The target is a regulator of ribonuclease activity B domain-containing protein from Betaproteobacteria; the sequence shown may be a single domain of it. The binder is a nanobody, and its residues, like the target's, are numbered sequentially along the chain. Structures and outcomes alike are computed predictions, not measured affinities.

Target sequence: MHRSGDDLTVKRDMDFAFLFPEEGRARAFERKAAAMGYEVDVSWFKEKRAWDVQCTIELVPTHVNVTRIEGELSAVAATEGGRPDGWGCVAQ

Starting binder sequence: QVQLVESGGGLVQAGGSLRLSCAASGFDFDRYRMYWYRQAPGKEREWVAAISRRGTRTRYADSVKGRFTISRDNAKNTVYLQMNSLKPEDTAVYYCNVLVHIGGSGFYNYWGQGTQVTVSA

Predicted structure:
């Protein structure tokens, strides 16, 4: 039984966040994630003193989809020294 | 503290127009996409429109395409919904929404209190 709800059949924007110590590495990841088909936004995250890269895709938010995407993006982020910092979508 | 405050709702005749505003505070507004949703009495909340952080990409529910326009003014931390050719079925409370990456890990949903739009036949 899915914890995120079994009835979600409508695509919605899903966001996946990654944090980087330096802008240059965040921009390198941005280019890689964009080539993978994501809409990507880079900004300074003042409270965490890190470069925040948010990757967006419109997708049905199943557990399988989330796990696959976070895993794929995390592997790419790691090549640039980044780490995952969670994900989200509209829940209703 | 994240706050979203909608305004501009009211009573209007079918075929008329209204412009809704959503004033945002407590987060870096220009880092985030913004959304409009609506909820008619006895119905589930439904998505209406979305706008990218720079305002360069917009998306609309099929039921409002060609009649509604979402826009934003990042200098004023405000998102707008221009509603033209209004129909009685557009009657609903309209909410703005943002999914924000702040504080802890992950993204958190924030909703305004809503503004009522009533379209008379």
């Amino acid at each position: 039984m899915h914890r995120s709800g079994d009835d979600l059949t409508v695509k919605r924007d899903m966001d996946f966040a990654f944090l980087f110590p330096e802008e240059g590495r965040a921009r390198a990841f941005e280019r890689k994630a964009a080539a993978m088909g994501y809409e990507v936004d880079v900004s300074w995250f003042k409270e965490k003193r890190a470069w925040d890269v948010q990757c967006t895709i419109e997708l049905v938010p199943t557990h399988v989809n989330v796990t696959r995407i976070e895993g794929e993006l995390s592997a790419v982020a790691a090549t640039e020294g980044g780490r995952p910092d969670g994900w989200g979508c509209v829940a209703q | 503290q994240v706050q979203l405050v909608e305004s501009g709702g009211g009573l209007v005749q079918a075929g008329g127009s209204l412009r809704l505003s959503c004033a945002a505070s407590g987060f870096d507004f220009d880092r985030y996409r913004m959304y409009w949703y609506r909820q008619a009495p006895g119905k589930e909340r439904e998505w209406v429109a979305a706008i990218s952080r720079r305002g360069t990409r917009t998306r609309y529910a099929d039921s409002v395409k060609g009649r509604f326009t979402i826009s934003r003014d990042n200098a004023k931390n405000t998102v707008y919904l221009q509603m033209n050719s209004l129909k009685p079925e557009d009657t609903a409370v309209y909410y703005c929404n943002v999914l924000v990456h702040i504080g802890g890990s992950g993204f958190y949903n924030y909703w305004g209190q809503g503004t009522q739009v009533t379209v008379s036949a």

The site lies mostly on the target's strands. It is rich in acid, with D13, D15, E39, D41, D52 and D85, and has greasy or aromatic surface at A17, F45, W87 and V90. K48, on a helix, offers a positive charge nearby. The starting binder meets the acids with arginines from CDR1 and CDR2, while its CDR3 lays L99, H101 and F107 along the strands. Each candidate below carries two replacements and is compared with the parent sequence, the best design so far.

The first candidate changes two CDR3 residues, H101N and G103D. H101N with G103D on this binder — predicted to bind the target far more loosely. In the parent sequence, H101 packs against the target's A17, F45, D52 and D85 and hydrogen-bonds to both acids. N101 only grazes F45 and D85, and D103 finds no lasting partner. Asparagine's smaller side chain probably cannot replace histidine's contacts, though the pair is not separated. The parent sequence stays unchanged.

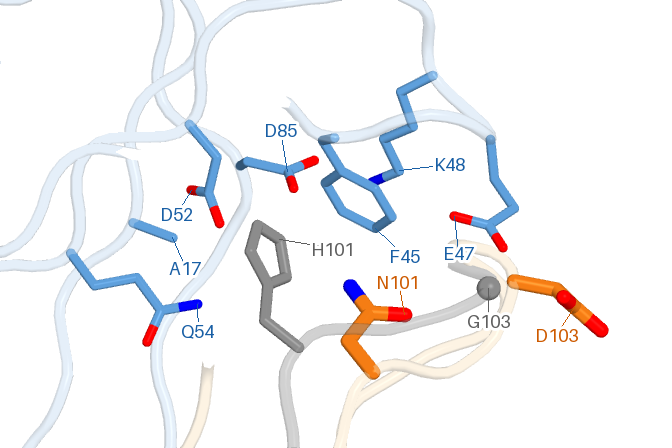
Binder replacements H101N and G103D, old side chains gray and new ones orange, near target residues A17, F45, D52 and D85 in blue. In every panel, a dashed line is a polar contact in that particular model; the description keeps to bonds found in a majority of the models.

Next come neighbouring CDR3 replacements, G104D and S105G. Provided both are present, the binder's hold on the target is predicted to tighten. G104 has only slight contact with K48 and D85; D104 forms a salt bridge with K48, and its backbone hydrogen-bonds to D85. S105 gives up its side-chain bond to D85, but G105 makes one through its backbone. The likely gain is opposite charge meeting at K48, though S105G may contribute. Both replacements enter the parent sequence.

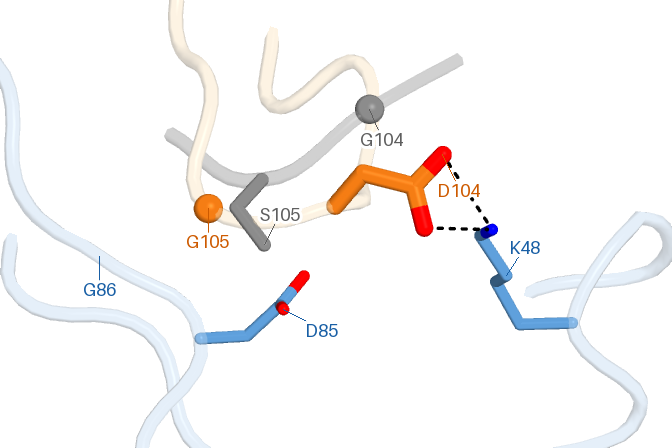
Binder replacements G104D and S105G beside target residues K48, D85 and G86.

The next candidate pairs L99N with I102F, both in CDR3. Predicted affinity for the L99N, I102F variant goes down sharply. L99 packs on the target's D15, G88, C89 and V90, whereas N99 merely brushes them. F102 touches F45 and K48 only lightly, much as I102 touches F45. Elsewhere, D104 loses its salt bridge with K48 and N109 its bond to the backbone of C89. Those losses may explain the drop, but they cannot be assigned to either replacement. The parent sequence is kept.

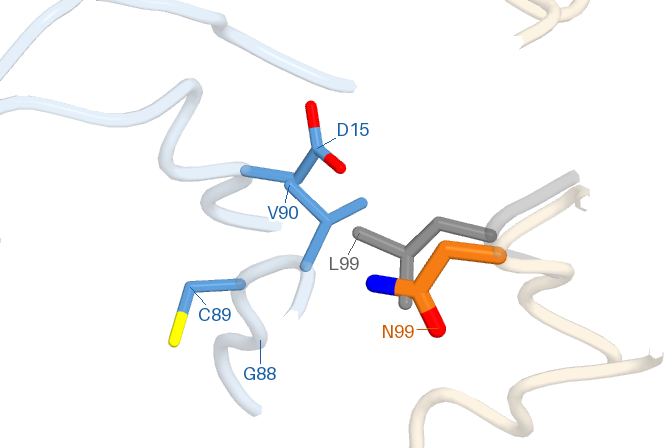
Binder replacement L99N near target residues D15, G88, C89 and V90.

Now Y35S in CDR1 joins H101M in CDR3. Y35S with H101M on this binder — predicted to bind the target far more loosely. Y35 normally hydrogen-bonds to D13 and packs on D13 and V90, while H101 bonds to D52 and D85. The model does not settle on a dependable arrangement for the variant, so its new contacts cannot be read. One plausible factor is that methionine, being nonpolar, cannot replace histidine's hydrogen bonds to the acids. Neither replacement is carried forward.

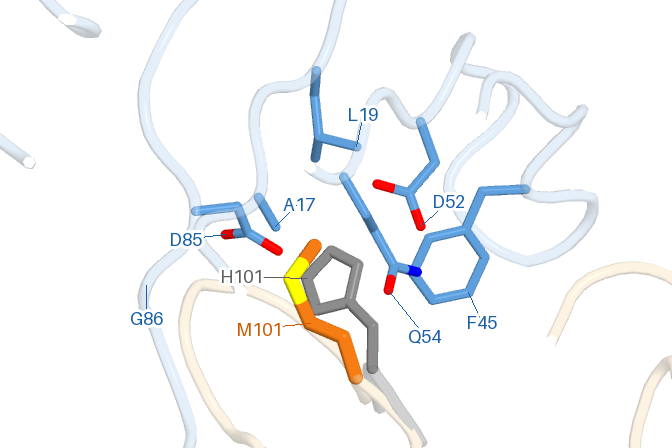
Binder replacement H101M, laid onto the earlier design's pose, near target residues A17, F45, D52 and D85.

Position 35 is tried again with Y35W, together with I102F. Provided both are present, the binder's hold on the target is predicted to loosen greatly. W35 still packs on V90 but loses the hydrogen bond and packing at D13. F102 again adds only light contact. D104 loses both its salt bridge with K48 and its backbone bond to D85, although R57 gains a salt bridge with D41. The lost charge pairing at K48 may outweigh that gain; which replacement causes it is unclear. The parent sequence remains.

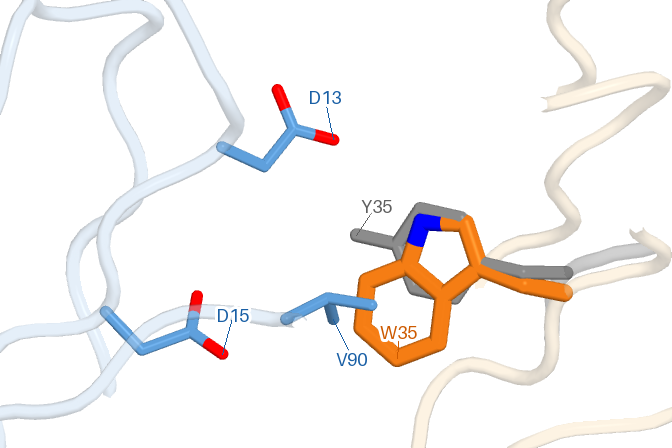
Binder replacement Y35W near target residues D13, D15 and V90.

The following candidate keeps Y35W but pairs it with D104N. Predicted affinity for the Y35W, D104N variant goes down. W35 again contacts V90 without D13. N104 keeps the backbone bond to D85 and hydrogen-bonds to K48, but the salt bridge is gone. Asparagine carries no charge, so a weaker attraction to K48 is a reasonable inference, with Y35W possibly adding to the loss. The parent sequence keeps Y35 and D104.

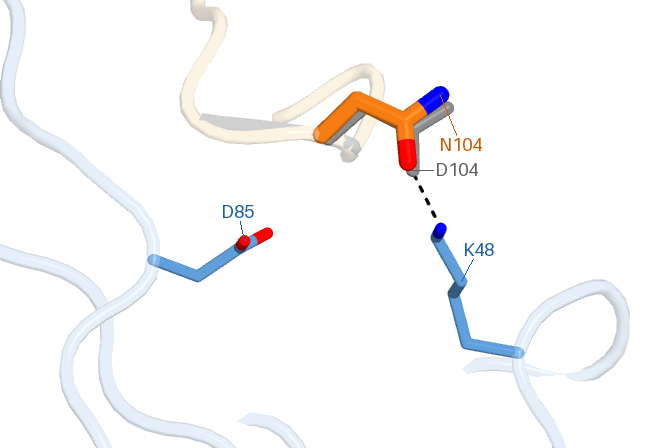
Binder replacement D104N near target residues K48 and D85.

Two CDR1 residues change next, R33Q and Y35A. R33Q with Y35A on this binder — predicted to bind the target about as well as the parent sequence. R33 forms salt bridges with D13 and D15 and contacts T56. Q33 has no charge, yet it hydrogen-bonds to D15 and to the backbone of D13. A35 keeps only packing on V90. The whole pose shifts, and R31 gains a salt bridge with D41 as R53 loses its own. This new arginine contact may compensate for what is lost. With no predicted gain, the parent sequence stays.

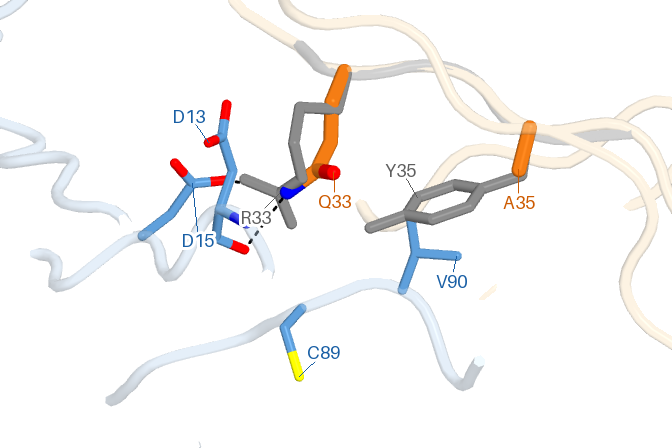
Binder replacements R33Q and Y35A, with the old binder laid onto the new pose, near target residues D13, D15, C89 and V90.

L99N returns, this time with Y32H in CDR1. Provided both are present, the binder's hold on the target is predicted to tighten. Residue 32 only skims Q54 before and after. N99, by contrast, hydrogen-bonds to D15 and to the backbone of G88 while packing on G88 and C89. Polar asparagine can exchange leucine's packing for hydrogen bonds, which may help here. The earlier L99N candidate fared badly beside I102F, so the benefit evidently depends on context. Y32H and L99N both join the parent sequence.

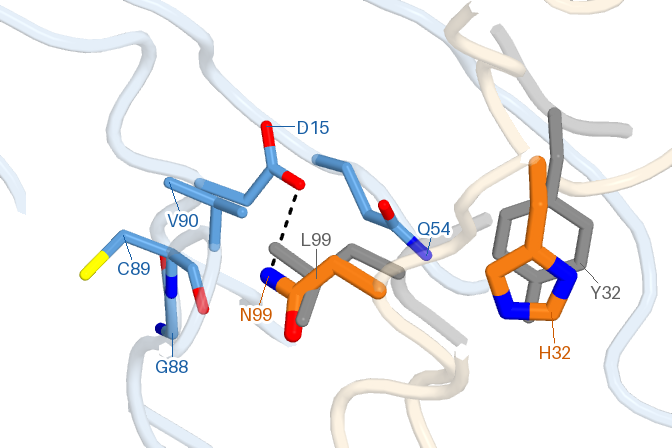
Binder replacements Y32H and L99N near target residues D15, Q54, G88, C89 and V90.

The next candidate swaps two arginines for histidines, R33H in CDR1 and R59H in CDR2. Predicted affinity for the R33H, R59H variant goes down sharply. In the current parent sequence, R33 forms salt bridges with D13 and E39, and R59 forms one with D13. H33 only grazes D15, E39 and T56, and H59 has no stable contact. Histidine is smaller and usually less positively charged than arginine, which may suit this acidic patch poorly. Both arginines stay.

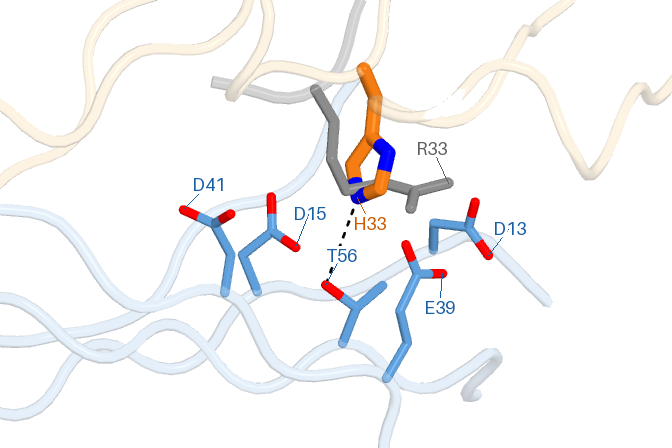
Binder replacement R33H near target residues D13, D15, E39, D41 and T56.

Another arginine pair changes in R33N and R53Y, from CDR1 and CDR2. R33N with R53Y on this binder — predicted to bind the target far more loosely. N33 keeps only a faint touch on T56. Y53 settles on nothing, whereas R53 packs on D41 and S43 and hydrogen-bonds to the backbone of V42. The pose also shifts. Asparagine is shorter than arginine and uncharged, so it probably cannot recover R33's contacts with the acids; the share due to R53Y is unknown. The parent sequence is unchanged.

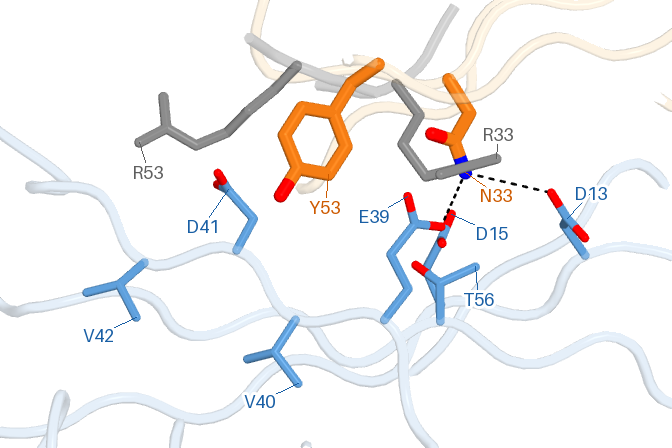
Binder replacements R33N and R53Y near target residues D13, E39, D41, V42 and T56.

Bulk is added to CDR3 with N97Y and G103F. Provided both are present, the binder's hold on the target is predicted to loosen greatly. Yet the local contacts grow: Y97 packs on V90 and A91 and bonds to the backbone of A91, while F103 packs on K48 and bonds to it through its backbone. Y35 loses its packing on D13, and R33 trades its salt bridge with E39 for one with D15. These changes do not clearly explain so large a drop. N97 and G103 remain.

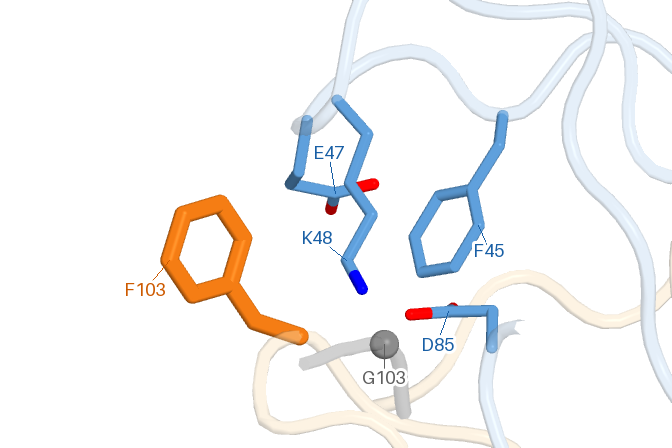
Binder replacement G103F near target residues F45, E47, K48 and D85.

R33N is tried again, now with G105Y in CDR3. Predicted affinity for the R33N, G105Y variant goes down sharply. N33 does hydrogen-bond to D13 here, but R33's salt bridges with D13 and E39 are lost. Y105 packs on D85 and G86 and bonds to the backbone of G86, in place of G105's backbone bond to D85. Losing a positive charge opposite two acids is a likely contributor, but the bulky tyrosine is not ruled out. Neither replacement is kept.

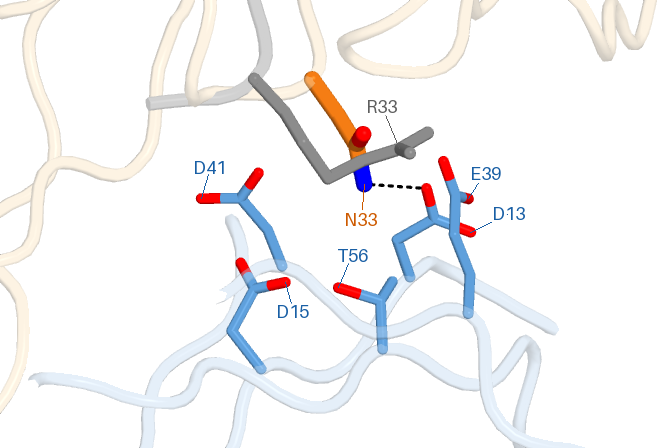
Binder replacement R33N near target residues D13, D15, E39, D41 and T56.

Two CDR2 arginines are trimmed in R53G and R57S. R53G with R57S on this binder — predicted to bind the target about as well as the parent sequence. G53 barely reaches D41, losing R53's packing and its bond to the backbone of V42. S57 hydrogen-bonds to E39, where R57 had packed. R33 gains a salt bridge with D41, which may offset the loss. The parent sequence stays, still with both arginines.

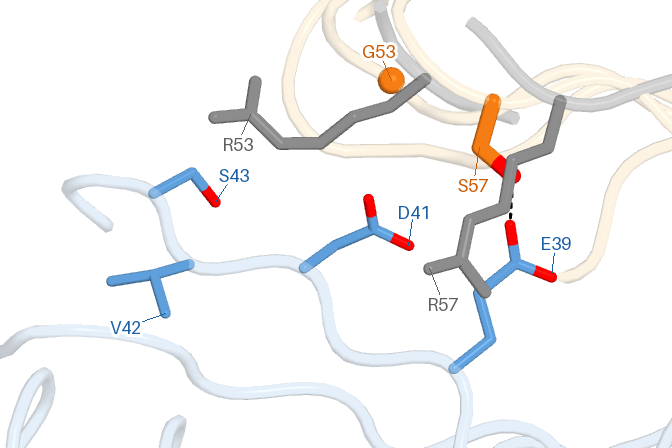
Binder replacements R53G and R57S near target residues E39, D41, V42 and S43.

Position 53 changes once more, in R53N, alongside G106I in CDR3. Provided both are present, the binder's hold on the target is predicted to tighten. N53 packs on D41, bonds to it through its backbone, and keeps the side-chain bond to the backbone of V42. I106 touches D85 as lightly as G106 does. R33 also gains a salt bridge with D41. A small polar side chain may suit position 53, though any effect of G106I is not isolated. Both replacements enter the parent sequence.

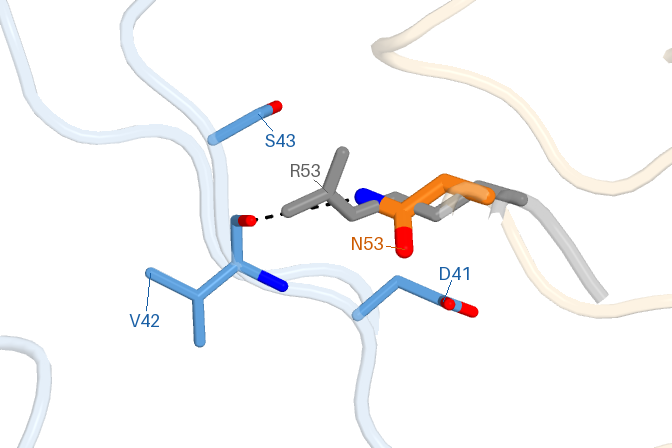
Binder replacement R53N near target residues D41, V42 and S43.

The next candidate combines R33F in CDR1 with F107V in CDR3. Predicted affinity for the R33F, F107V variant goes down sharply. R33 has salt bridges with D13, E39 and D41, and F107 packs across D15, A17, Q54, G86, W87 and G88. The model gives no trustworthy placement for the variant, so its contacts stay unknown. Phenylalanine cannot supply arginine's charge, and valine is smaller than phenylalanine; either could contribute. The parent sequence is retained.

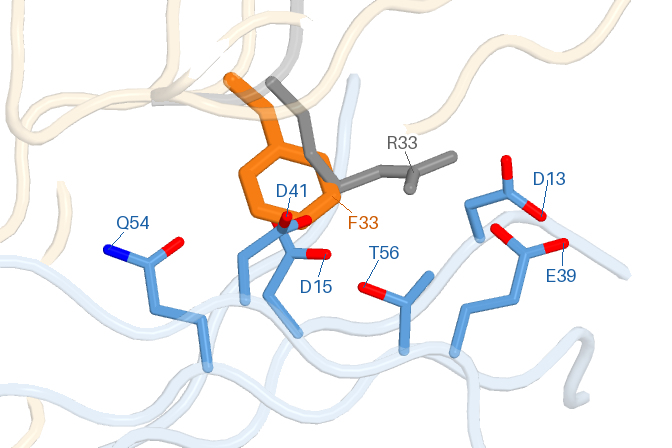
Binder replacement R33F near target residues D13, D15, E39, D41 and T56.

I102P and N109E, both in CDR3, come next. I102P with N109E on this binder — predicted to bind the target more loosely. P102 keeps the same light touch on F45 and K48, and E109 keeps packing on V90 and A91 with a bond to the backbone of A91. The losses lie elsewhere: N99 gives up its hydrogen bonds to D15 and the backbone of V90, and H101 its packing on F45. Those may matter, but the contacts do not show which replacement is responsible. Neither is adopted.

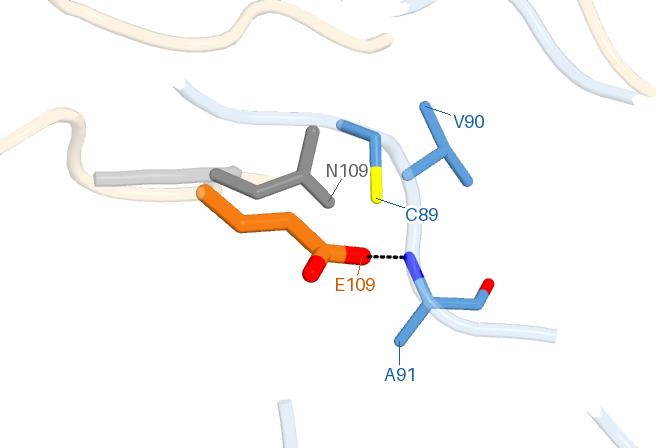
Binder replacement N109E near target residues C89, V90 and A91.

The best design overall is therefore the parent sequence carrying Y32H, R53N, L99N, G104D, S105G and G106I, predicted to bind far more tightly than the starting binder.

Final binder sequence: QVQLVESGGGLVQAGGSLRLSCAASGFDFDRHRMYWYRQAPGKEREWVAAISNRGTRTRYADSVKGRFTISRDNAKNTVYLQMNSLKPEDTAVYYCNVNVHIGDGIFYNYWGQGTQVTVSA

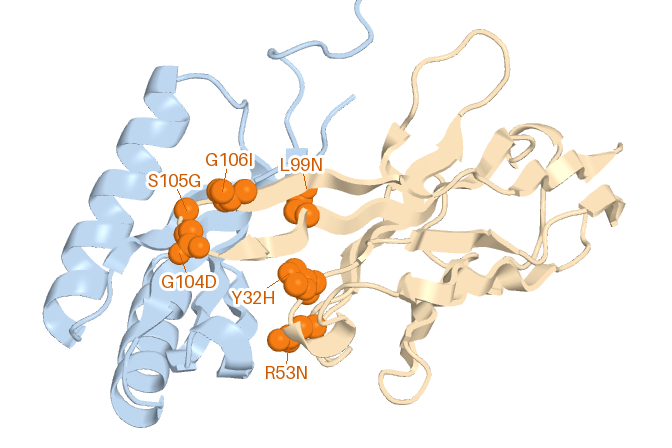
The whole final complex, target pale blue and binder pale orange, with side chains that differ from the start as orange spheres.

This target wants positive charge facing its acids. The predictions favor arginine at 33, where it pairs with D13, E39 and D41; histidine, asparagine and phenylalanine all accompany large losses, while glutamine holds level only beside Y35A in a shifted pose. R59 also appears useful against D13, though it is tested only alongside R33H. At 53, arginine seems dispensable: asparagine accompanies a gain, glycine no change, and tyrosine a large loss.

In CDR3, the predictions favor H101 for its contacts with D52 and D85, and aromatic F107 for broad packing, although neither is tested alone. An acid at 104 suits K48, and glycine at 105 is preferred to the tyrosine tried. N99 can hydrogen-bond around D15, but its benefit depends on its partners. Y35 is a sensible default for reaching D13, not a strict requirement, since alanine is tolerated beside R33Q.

The predictions advise against shedding R33's charge without compensation, and suggest caution with I102F, which appears in two sharply weaker candidates, and with replacing G103. Above all, extra contact is no guarantee: N97Y with G103F gains local packing and is still predicted to bind far more loosely.